# Nanobody design review: a Yarrowia phosphopantetheinyl transferase domain

The target was a 4'-phosphopantetheinyl transferase domain-containing protein from Yarrowia.

Target sequence: MTSIGVDILRTARIGQILAGKTRDRFVRKILHPTEITRMSKYPDHVQFVASTFSAKEALFKTLDRQDQKLFEFKEWYRGVDESTGRRLISNPDYRLMAHEEFVVSVSHDGDYTIANVLRKKKE

Starting nanobody, numbered sequentially rather than by an antibody scheme: QVQLVESGGGLVQAEGSLRLSCLVSGDTFADSNTGWYRQAPGKQREFVARINDQGNTLYADSVRGRFTISKDNSKKTLYLQMGSLQPEDTAVYYCRLLDGGDYWGQGTQVTVSS

Structure prediction before any mutation:
Amino acid sequence: MTSIGVDILRTARIGQILAGKTRDRFVRKILHPTEITRMSKYPDHVQFVASTFSAKEALFKTLDRQDQKLFEFKEWYRGVDESTGRRLISNPDYRLMAHEEFVVSVSHDGDYTIANVLRKKKE
Amino acid sequence: QVQLVESGGGLVQAEGSLRLSCLVSGDTFADSNTGWYRQAPGKQREFVARINDQGNTLYADSVRGRFTISKDNSKKTLYLQMGSLQPEDTAVYYCRLLDGGDYWGQGTQVTVSS
């Protein structure tokens, strides 16, 4: 089974959140700890968070309803398959993670960030 | 800094029960996702159960219906009530806290004899 999710957002919306009083709570809710570490090394924190949030929203849209009920942003993390260079998003606690993979692509231009996630069987 | 201390492990006969506790030091317990993992000898660490900041729970299929995860925010304590224990449940049980960081306890041994 193959599924696709797409999400688009205004990057400035994330900028407003990160400039406000709720920055730390938002970051801790949305980012996995490994992503928080990577964000600290990335010059554009707003773009980093926007890209990651949008990717996880796109991921959410690929999930079955039972898995959507259990979805937690910070449990999923972006990574790279070292052997292929593919951009992935993963959660070891996801019930079908051993059998599936989630390929992610993110683009941004001007005011917008867009993310696309392809959910597919491994192999 | 966050520290996690498990207790309640031990030796128990099959079909018995144990209650594991994990005391968390730190400010973020109420806002965190917390859970239990286990590792049997020669096997990879596996997910057991998790409870989020809103109280929603998730269980591995192998323990559903037998184990109950809960937490007490006032005591900063995570619990795992384990019932109908089987020899296959023998493992070191670890508590984990995920909130800004990824923190693990040192583990508590659970041994289920036939």
């Amino acid at each position: 089974m193959t599924s696709i999710g797409v999400d688009i957002l205004r990057t400035a919306r994330i900028g407003q959140i990160l400039a406000g009083k709720t920055r730390d709570r938002f970051v801790r809710k949305i980012l996995h700890p490994t992503e928080i570490t990577r964000m600290s090394k990335y010059p554009d924190h707003v773009q980093f968070v926007a890209s990651t949030f949008s990717a996880k929203e796109a991921l959410f849209k690929t999930l079955d309803r039972q898995d959507q009920k259990l979805f937690e942003f910070k449990e999923w993390y972006r990574g790279v398959d070292e052997s292929t260079g593919r951009r992935l998003i993963s959660n070891p606690d996801y019930r079908l993670m051993a059998h599936e993979e989630f390929v992610v692509s993110v683009s941004h231009d001007g005011d917008y960030t867009i993310a696309n996630v392809l959910r597919k069987k491994k192999e | 800094q966050v520290q996690l201390v498990e207790s309640g492990g031990g030796l128990v006969q099959a079909e018995g029960s144990l209650r594991l506790s994990c005391l968390v030091s730190g400010d973020t317990f109420a806002d965190s996702n917390t859970g239990w993992y286990r590792q049997a000898p020669g096997k990879q660490r596996e997910f057991v159960a998790r409870i989020n900041d809103q109280g929603n729970t998730l269980y591995a299929d192998s323990v559903r219906g037998r184990f109950t995860i809960s937490k007490d925010n006032s005591k900063k304590t995570l619990y795992l009530q384990m019932g109908s224990l089987q020899p296959e449940d023998t493992a070191v049980y670890y508590c984990r806290l995920l909130d800004g960081g990824d923190y693990w306890g040192q583990g508590t041994q659970v041994t289920v004899s036939s």

All structures and binding effects described here were computed, not measured.

## Step 1: Leu98→Phe/Gly101→Leu

Leu98→Phe/Gly101→Leu was computed to be unfavorable relative to the starting design. In the binder's CDR3, Leu98 had rested against target Pro33, Lys74 and Glu75, while Gly101 grazed Pro33. The variant could not be placed reliably on the target, possibly because the added bulk crowded this patch.

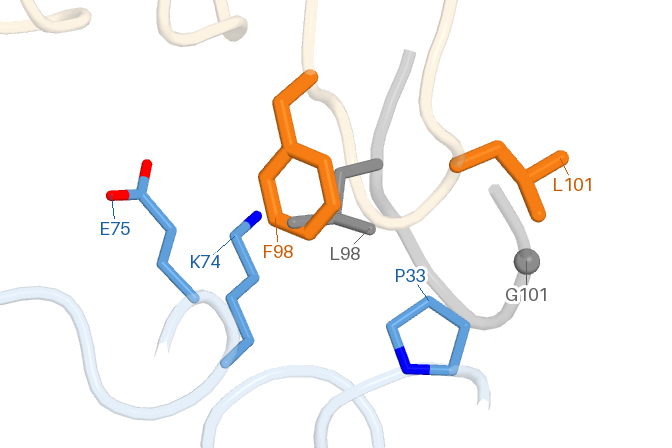
Leu98→Phe/Gly101→Leu is shown with old side chains in gray, new ones in orange, and target Pro33, Lys74 and Glu75 in blue. Throughout, dashed lines are the polar contacts of just the one model drawn; the discussion ignores those that don't recur across predictions.

## Step 2: Ser32→Lys/Leu98→Tyr

Predicted binding was weaker with Ser32→Lys/Leu98→Tyr. Ser32 in CDR1 had lightly touched target Lys74, so a lysine there may have met charge repulsion. Tyrosine also demanded more room than binder Leu98 had occupied. No dependable complex emerged to separate these explanations.

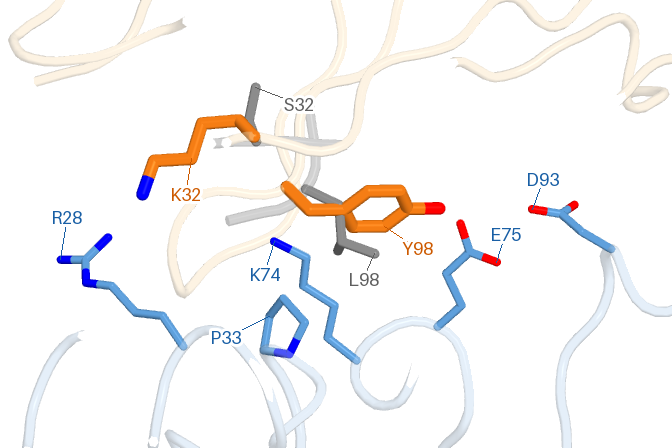
Ser32→Lys/Leu98→Tyr is overlaid on the earlier pose near target Pro33, Lys74 and Glu75.

## Step 3: Asp31→Glu/Arg50→Leu

Asp31→Glu/Arg50→Leu was inferior by the score. Arg50 in CDR2 had formed a salt bridge with target Glu75 and a hydrogen bond to the backbone of target Leu70, neither of which a leucine side chain can supply. That loss seemed more serious than lengthening binder Asp31, which bonded to target Lys74 through its backbone, but the variant's placement was uncertain.

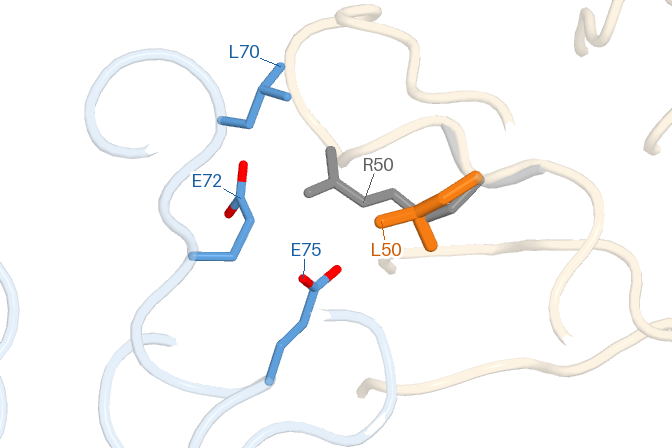
Arg50→Leu is overlaid on the earlier pose beside target Leu70, Glu72 and Glu75.

## Step 4: Asp31→Tyr/Gly101→Phe

The change Asp31→Tyr/Gly101→Phe weakened predicted binding. Large rings replaced two small binder residues, one bonded through its backbone to target Lys74 and the other skimming target Pro33. No reliable binding mode remained, perhaps because the rings disturbed the shapes of CDR1 and CDR3.

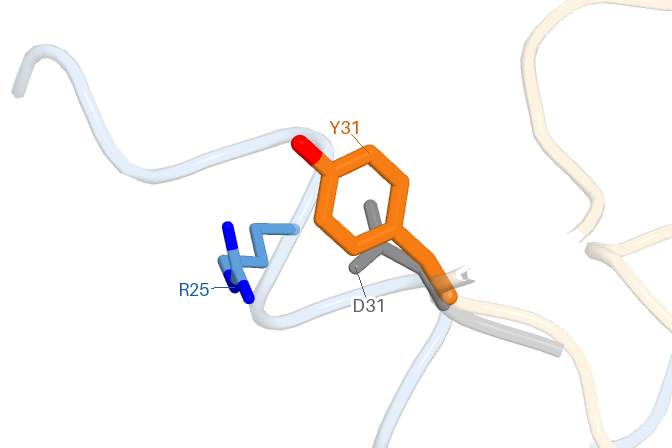
Asp31→Tyr is superimposed on the earlier pose with target Arg25.

## Step 5: Leu98→Tyr/Gly100→Ile

Leu98→Tyr/Gly100→Ile was computed to be unfavorable. Binder Gly100 had made glancing contact with target Arg28, Pro33 and Ile36. Isoleucine might have extended that nonpolar contact, but it also restricts the backbone. The complex was poorly defined, and the accompanying loss of binder Leu98 could equally have been responsible.

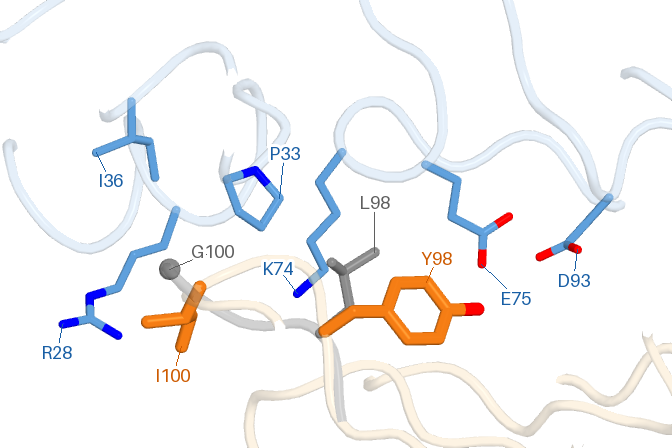
Leu98→Tyr/Gly100→Ile is laid onto the earlier pose near target Arg28, Pro33, Ile36 and Lys74.

## Step 6: Asn33→Asp/Leu98→Val

With Asn33→Asp/Leu98→Val, predicted binding was weaker. Asn33 in CDR1 had leaned on target Lys74 and hydrogen-bonded to target Glu75. Aspartate would replace a hydrogen-bond donor with a negative charge beside that glutamate, and valine might fall short of the surface covered by binder Leu98. The variant had no trustworthy orientation in which to check either idea.

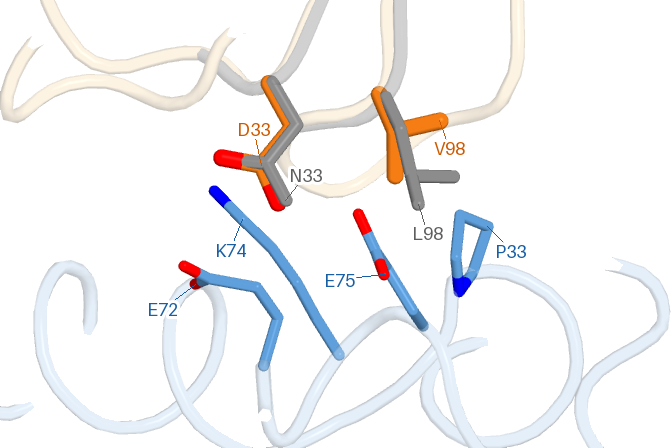
Asn33→Asp/Leu98→Val is overlaid on the earlier pose with target Pro33, Glu72, Lys74 and Glu75.

## Step 7: Asn52→Ser/Leu58→Asn

By the score, Asn52→Ser/Leu58→Asn was inferior. In CDR2, Asn52 had packed against and hydrogen-bonded to target Glu72, while Leu58 brushed target Leu70 and Asp93. Shortening one side chain and making the other polar may have loosened the loop's hold, although the new contacts could not be assigned.

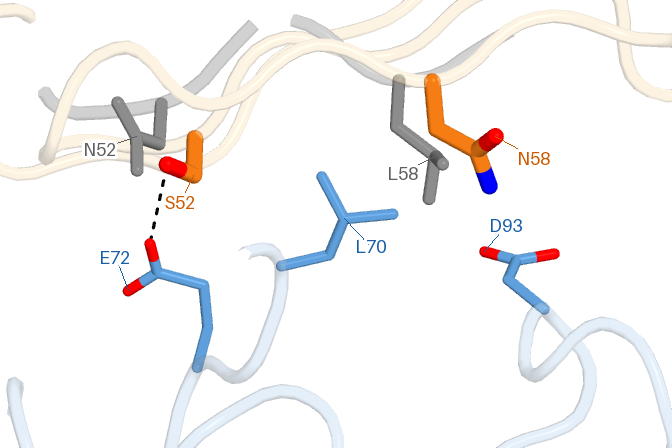
Asn52→Ser/Leu58→Asn appears with target Leu70, Glu72 and Asp93.

## Step 8: Asp99→Gly/Gly100→Asn

Asp99→Gly/Gly100→Asn gave weaker predicted binding. Binder Asp99 had formed salt bridges with target Arg28 and Lys74, and glycine left no side chain to reach them. Asparagine at the neighboring binder position apparently did not compensate, and the bound arrangement became uncertain.

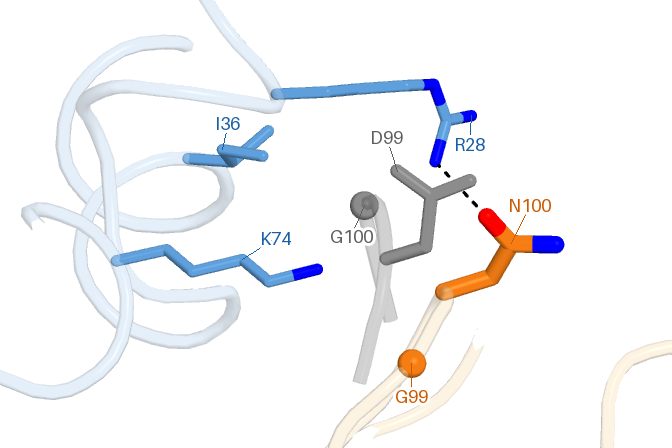
Asp99→Gly/Gly100→Asn is shown near target Arg28, Ile36 and Lys74.

## Step 9: Leu98→Met/Gly101→Lys

Leu98→Met/Gly101→Lys was computed to be unfavorable, leaving the starting design as the current lead. Methionine kept a nonpolar but more flexible side chain where leucine had met target Pro33, Lys74 and Glu75. Lysine added positive charge to a loop facing basic target residues. Either could have contributed, and no convincing complex was obtained.

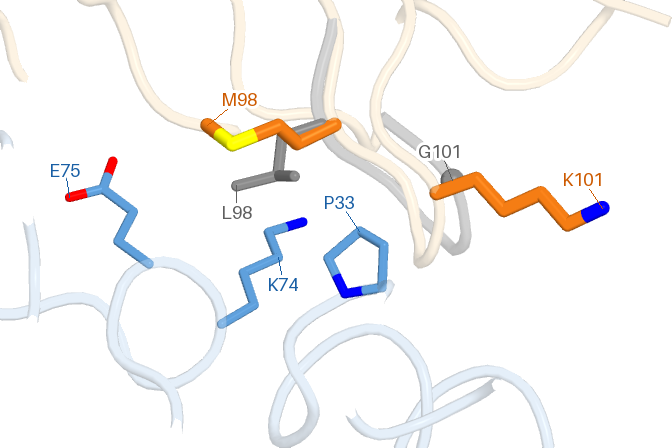
Leu98→Met/Gly101→Lys is superimposed on the earlier pose beside target Pro33, Lys74 and Glu75.

## Step 10: Asn56→Val/Asp99→Tyr

Predicted binding was stronger with Asn56→Val/Asp99→Tyr, which became the current lead. Binder position 99 traded its salt bridges for packing against target Arg28, Lys29 and Lys74. These basic residues have long aliphatic stems that can suit an aromatic ring. In CDR2, Val56 lightly touched target Lys69 and Leu70, where asparagine had made no lasting contact.

Elsewhere, binder Asp53 gained a salt bridge with target Lys29. Target Lys74 gained a hydrogen bond with binder Asn33 and lost the one with the backbone of binder Asp31. The benefit could not be assigned to either substitution alone.

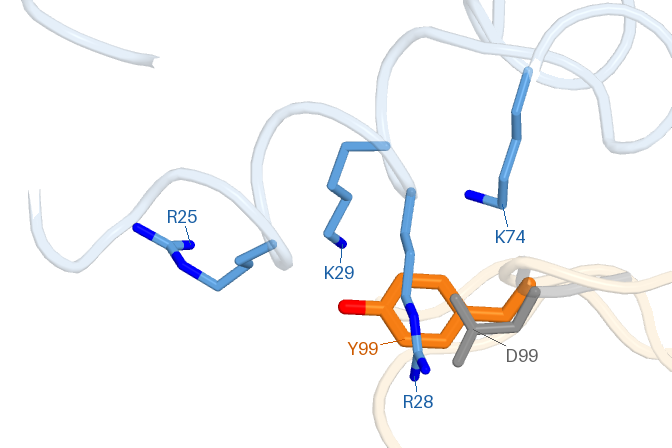
Asp99→Tyr is shown among target Arg25, Arg28, Lys29 and Lys74.

## Step 11: Asn52→Thr/Gln54→Arg

Asn52→Thr/Gln54→Arg was superior by the score and was carried forward. Binder Gln54 had lacked a stable contact, whereas Arg54 formed a salt bridge with target Glu72 and a hydrogen bond to the backbone of target Phe71. Binder Thr52 kept the packing against Glu72 but lost asparagine's hydrogen bond. The arginine's new interactions plausibly outweighed that loss.

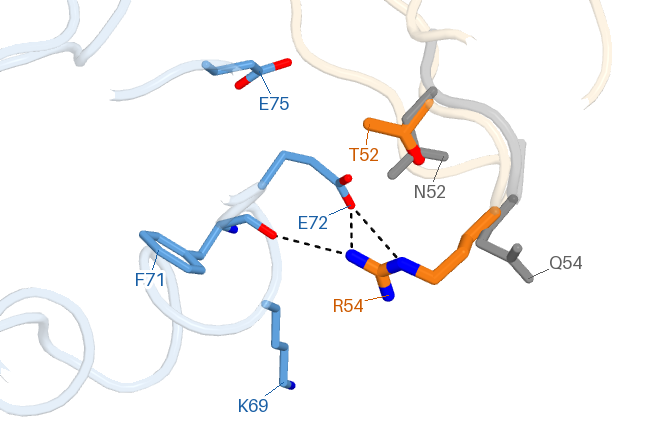
Asn52→Thr/Gln54→Arg appears with target Lys69, Phe71, Glu72 and Glu75.

## Step 12: Asp53→Arg/Tyr99→Arg

Asp53→Arg/Tyr99→Arg was computed to be strongly unfavorable against the current lead. It removed both the binder's salt bridge to target Lys29 and the ring lying against target Arg28, Lys29 and Lys74. Arginines facing this basic cluster probably caused repulsion, consistent with the lack of a well-defined complex.

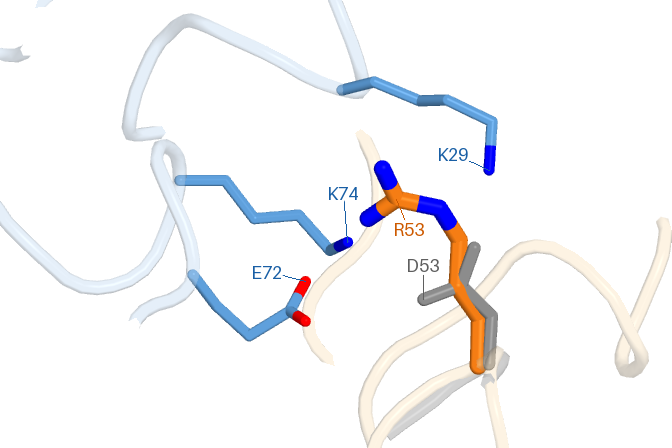
Asp53→Arg is laid onto the earlier pose near target Lys29, Glu72 and Lys74.

## Step 13: Thr28→Ile/Asn33→Thr

The CDR1 change Thr28→Ile/Asn33→Thr was computed to be favorable and joined the current lead. Binder position 28 only grazed target Arg28, both before and after. Binder Thr33 retained a hydrogen bond to target Lys74 but gave up asparagine's packing there and its bond to target Glu75. These contacts did not explain the gain.

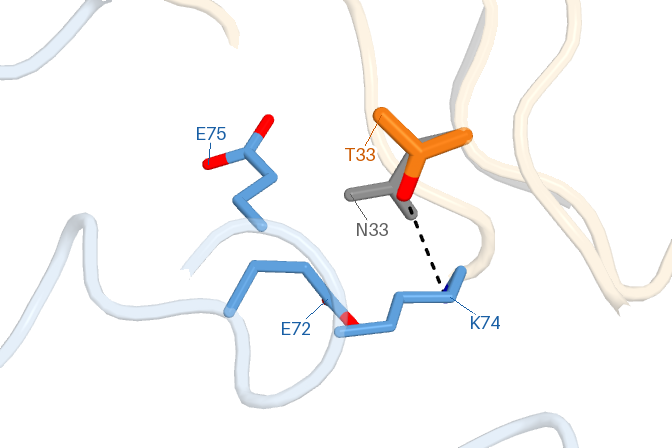
Asn33→Thr is shown beside target Glu72, Lys74 and Glu75.

## Step 14: Ser32→Tyr/Arg50→Lys

Predicted binding was far weaker after Ser32→Tyr/Arg50→Lys. Lysine preserved the charge of binder Arg50 but lacked the broad guanidinium group suited to engaging target Glu75 and the Leu70 backbone together. Tyrosine may also have crowded target Lys74, which binder Ser32 had only brushed. With the variant's placement unresolved, both remained possible causes.

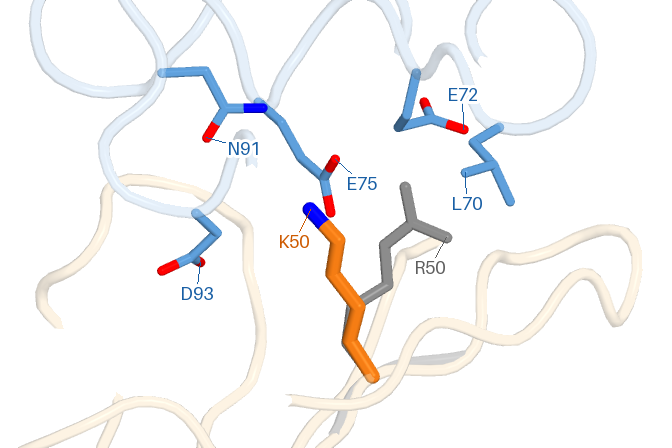
Arg50→Lys is overlaid on the earlier pose with target Leu70, Glu72, Glu75 and Asp93.

## Step 15: Ala30→Asp/Thr34→Leu

Ala30→Asp/Thr34→Leu left predicted binding essentially unchanged and was not kept. Neither CDR1 position held a persistent target contact in either form. Binder Asp31 gained packing against target Lys29, without an evident net benefit.

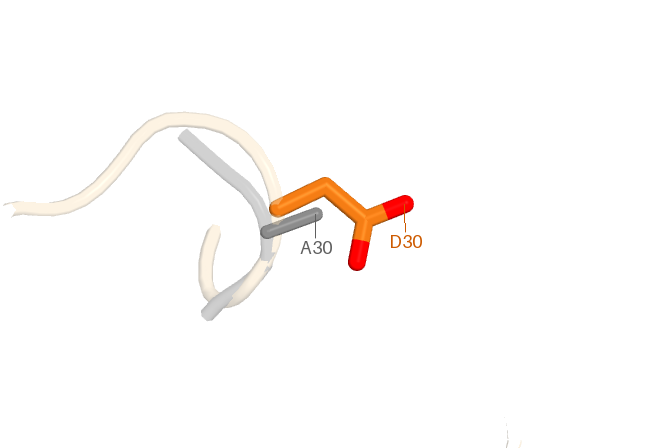
Ala30→Asp is shown with no target residue close enough to draw.

## Step 16: Asp31→Val/Thr33→Gln

Asp31→Val/Thr33→Gln was markedly inferior by the score. In the current lead, binder Asp31 formed a salt bridge with target Arg25, which valine could not maintain. Glutamine may have been too long to reproduce the hydrogen bond between binder Thr33 and target Lys74. The variant's own contacts could not be read reliably.

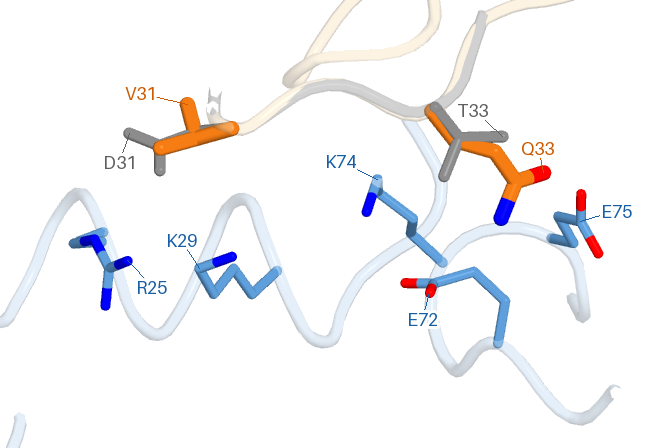
Asp31→Val/Thr33→Gln is superimposed on the earlier pose near target Arg25, Lys29 and Lys74.

## Step 17: Asp53→Asn/Arg54→Thr

Asp53→Asn/Arg54→Thr made predicted binding much weaker. These CDR2 neighbors had matched opposite charges on the target, Asp53 pairing with target Lys29 and Arg54 with target Glu72. Neutral replacements could form neither salt bridge, and threonine was probably too short to reach the target's Phe71 backbone. No dependable binding mode was found.

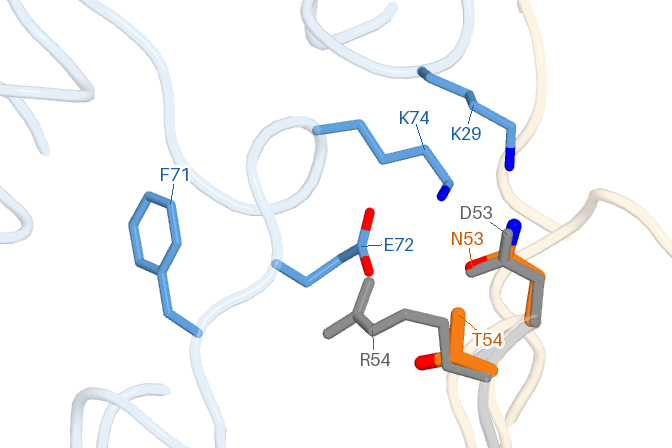
Asp53→Asn/Arg54→Thr is laid onto the earlier pose with target Lys29, Phe71 and Glu72.

## Step 18: Thr52→Asn/Tyr99→Asp

Thr52→Asn/Tyr99→Asp, which restored two starting residues, was computed to be strongly unfavorable. Binder Asn52 hydrogen-bonded to target Glu72 in place of threonine's packing. Binder Asp99 packed and formed a salt bridge with target Arg28 but lost tyrosine's contacts with target Lys29 and Lys74.

Binder Thr33 switched its hydrogen bond from target Lys74 to Glu72, the backbone of binder Leu98 bonded to target Lys74, and binder Arg54 came near the like-charged target Lys29. Together with step 10, this suggested that broad aromatic packing suited the basic cluster better than an acid at binder position 99, though neither step isolated that position.

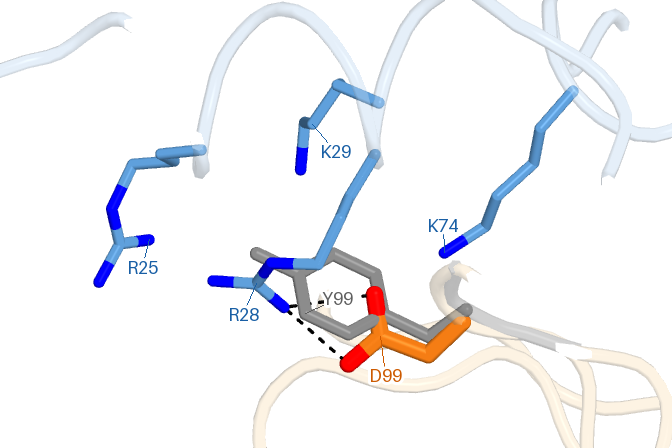
Tyr99→Asp appears among target Arg25, Arg28, Lys29 and Lys74.

## Step 19: Asp53→Asn/Gly100→His

By the score, Asp53→Asn/Gly100→His was far inferior. Neutralizing binder Asp53 would ease its repulsion with target Glu72 but forfeit the salt bridge to target Lys29. Histidine added bulk where glycine had skimmed target Arg28, Pro33 and Ile36. The complex was too uncertain to show which mattered more.

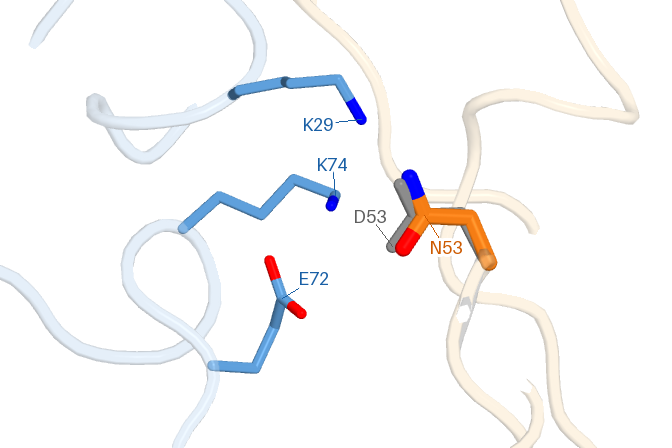
Asp53→Asn is overlaid on the earlier pose beside target Lys29, Glu72 and Lys74.

## The final design

The best design was the lead from step 13, with far stronger predicted binding than the start and a confidently modelled interface. It carried Thr28→Ile/Asn33→Thr/Asn52→Thr/Gln54→Arg/Asn56→Val/Asp99→Tyr.

Final sequence: QVQLVESGGGLVQAEGSLRLSCLVSGDIFADSTTGWYRQAPGKQREFVARITDRGVTLYADSVRGRFTISKDNSKKTLYLQMGSLQPEDTAVYYCRLLYGGDYWGQGTQVTVSS

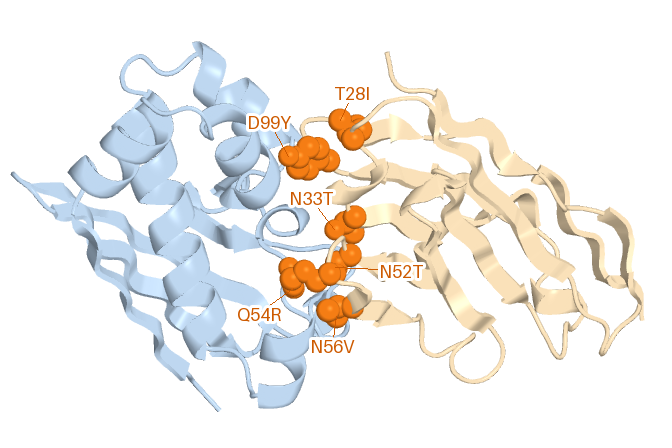
The final complex is shown with the target in pale blue, the binder in pale orange and the changed side chains as orange spheres.

## What this target wants from a binder

The predictions favored a CDR3 that packed against the target's basic patch, with an aromatic Tyr99 across target Arg28, Lys29 and Lys74 and an aliphatic Leu98 on target Pro33, Lys74 and Glu75. In CDR2 they favored matched charges: Arg50 for target Glu75, Asp53 for target Lys29 and Arg54 for target Glu72, with both arginines also bonding to the target backbone. Compact binder residues Thr52 and Val56 rested on target Glu72 and Leu70, respectively.

In CDR1, the preferred design paired an acidic Asp31 with target Arg25 and a small polar Thr33 with target Lys74. Binder Tyr37, Phe47 and Arg96 gathered around target Asp93, and binder Asp102 met target Pro33, although these positions were never varied.

The predictions disfavored variants that replaced binder Leu98 or Arg50, enlarged binder Gly100, Gly101 or Ser32, removed the acid at binder position 31 or 53, or directed positive charge at the basic patch. Every step combined two substitutions, so these preferences for individual positions remain inferences.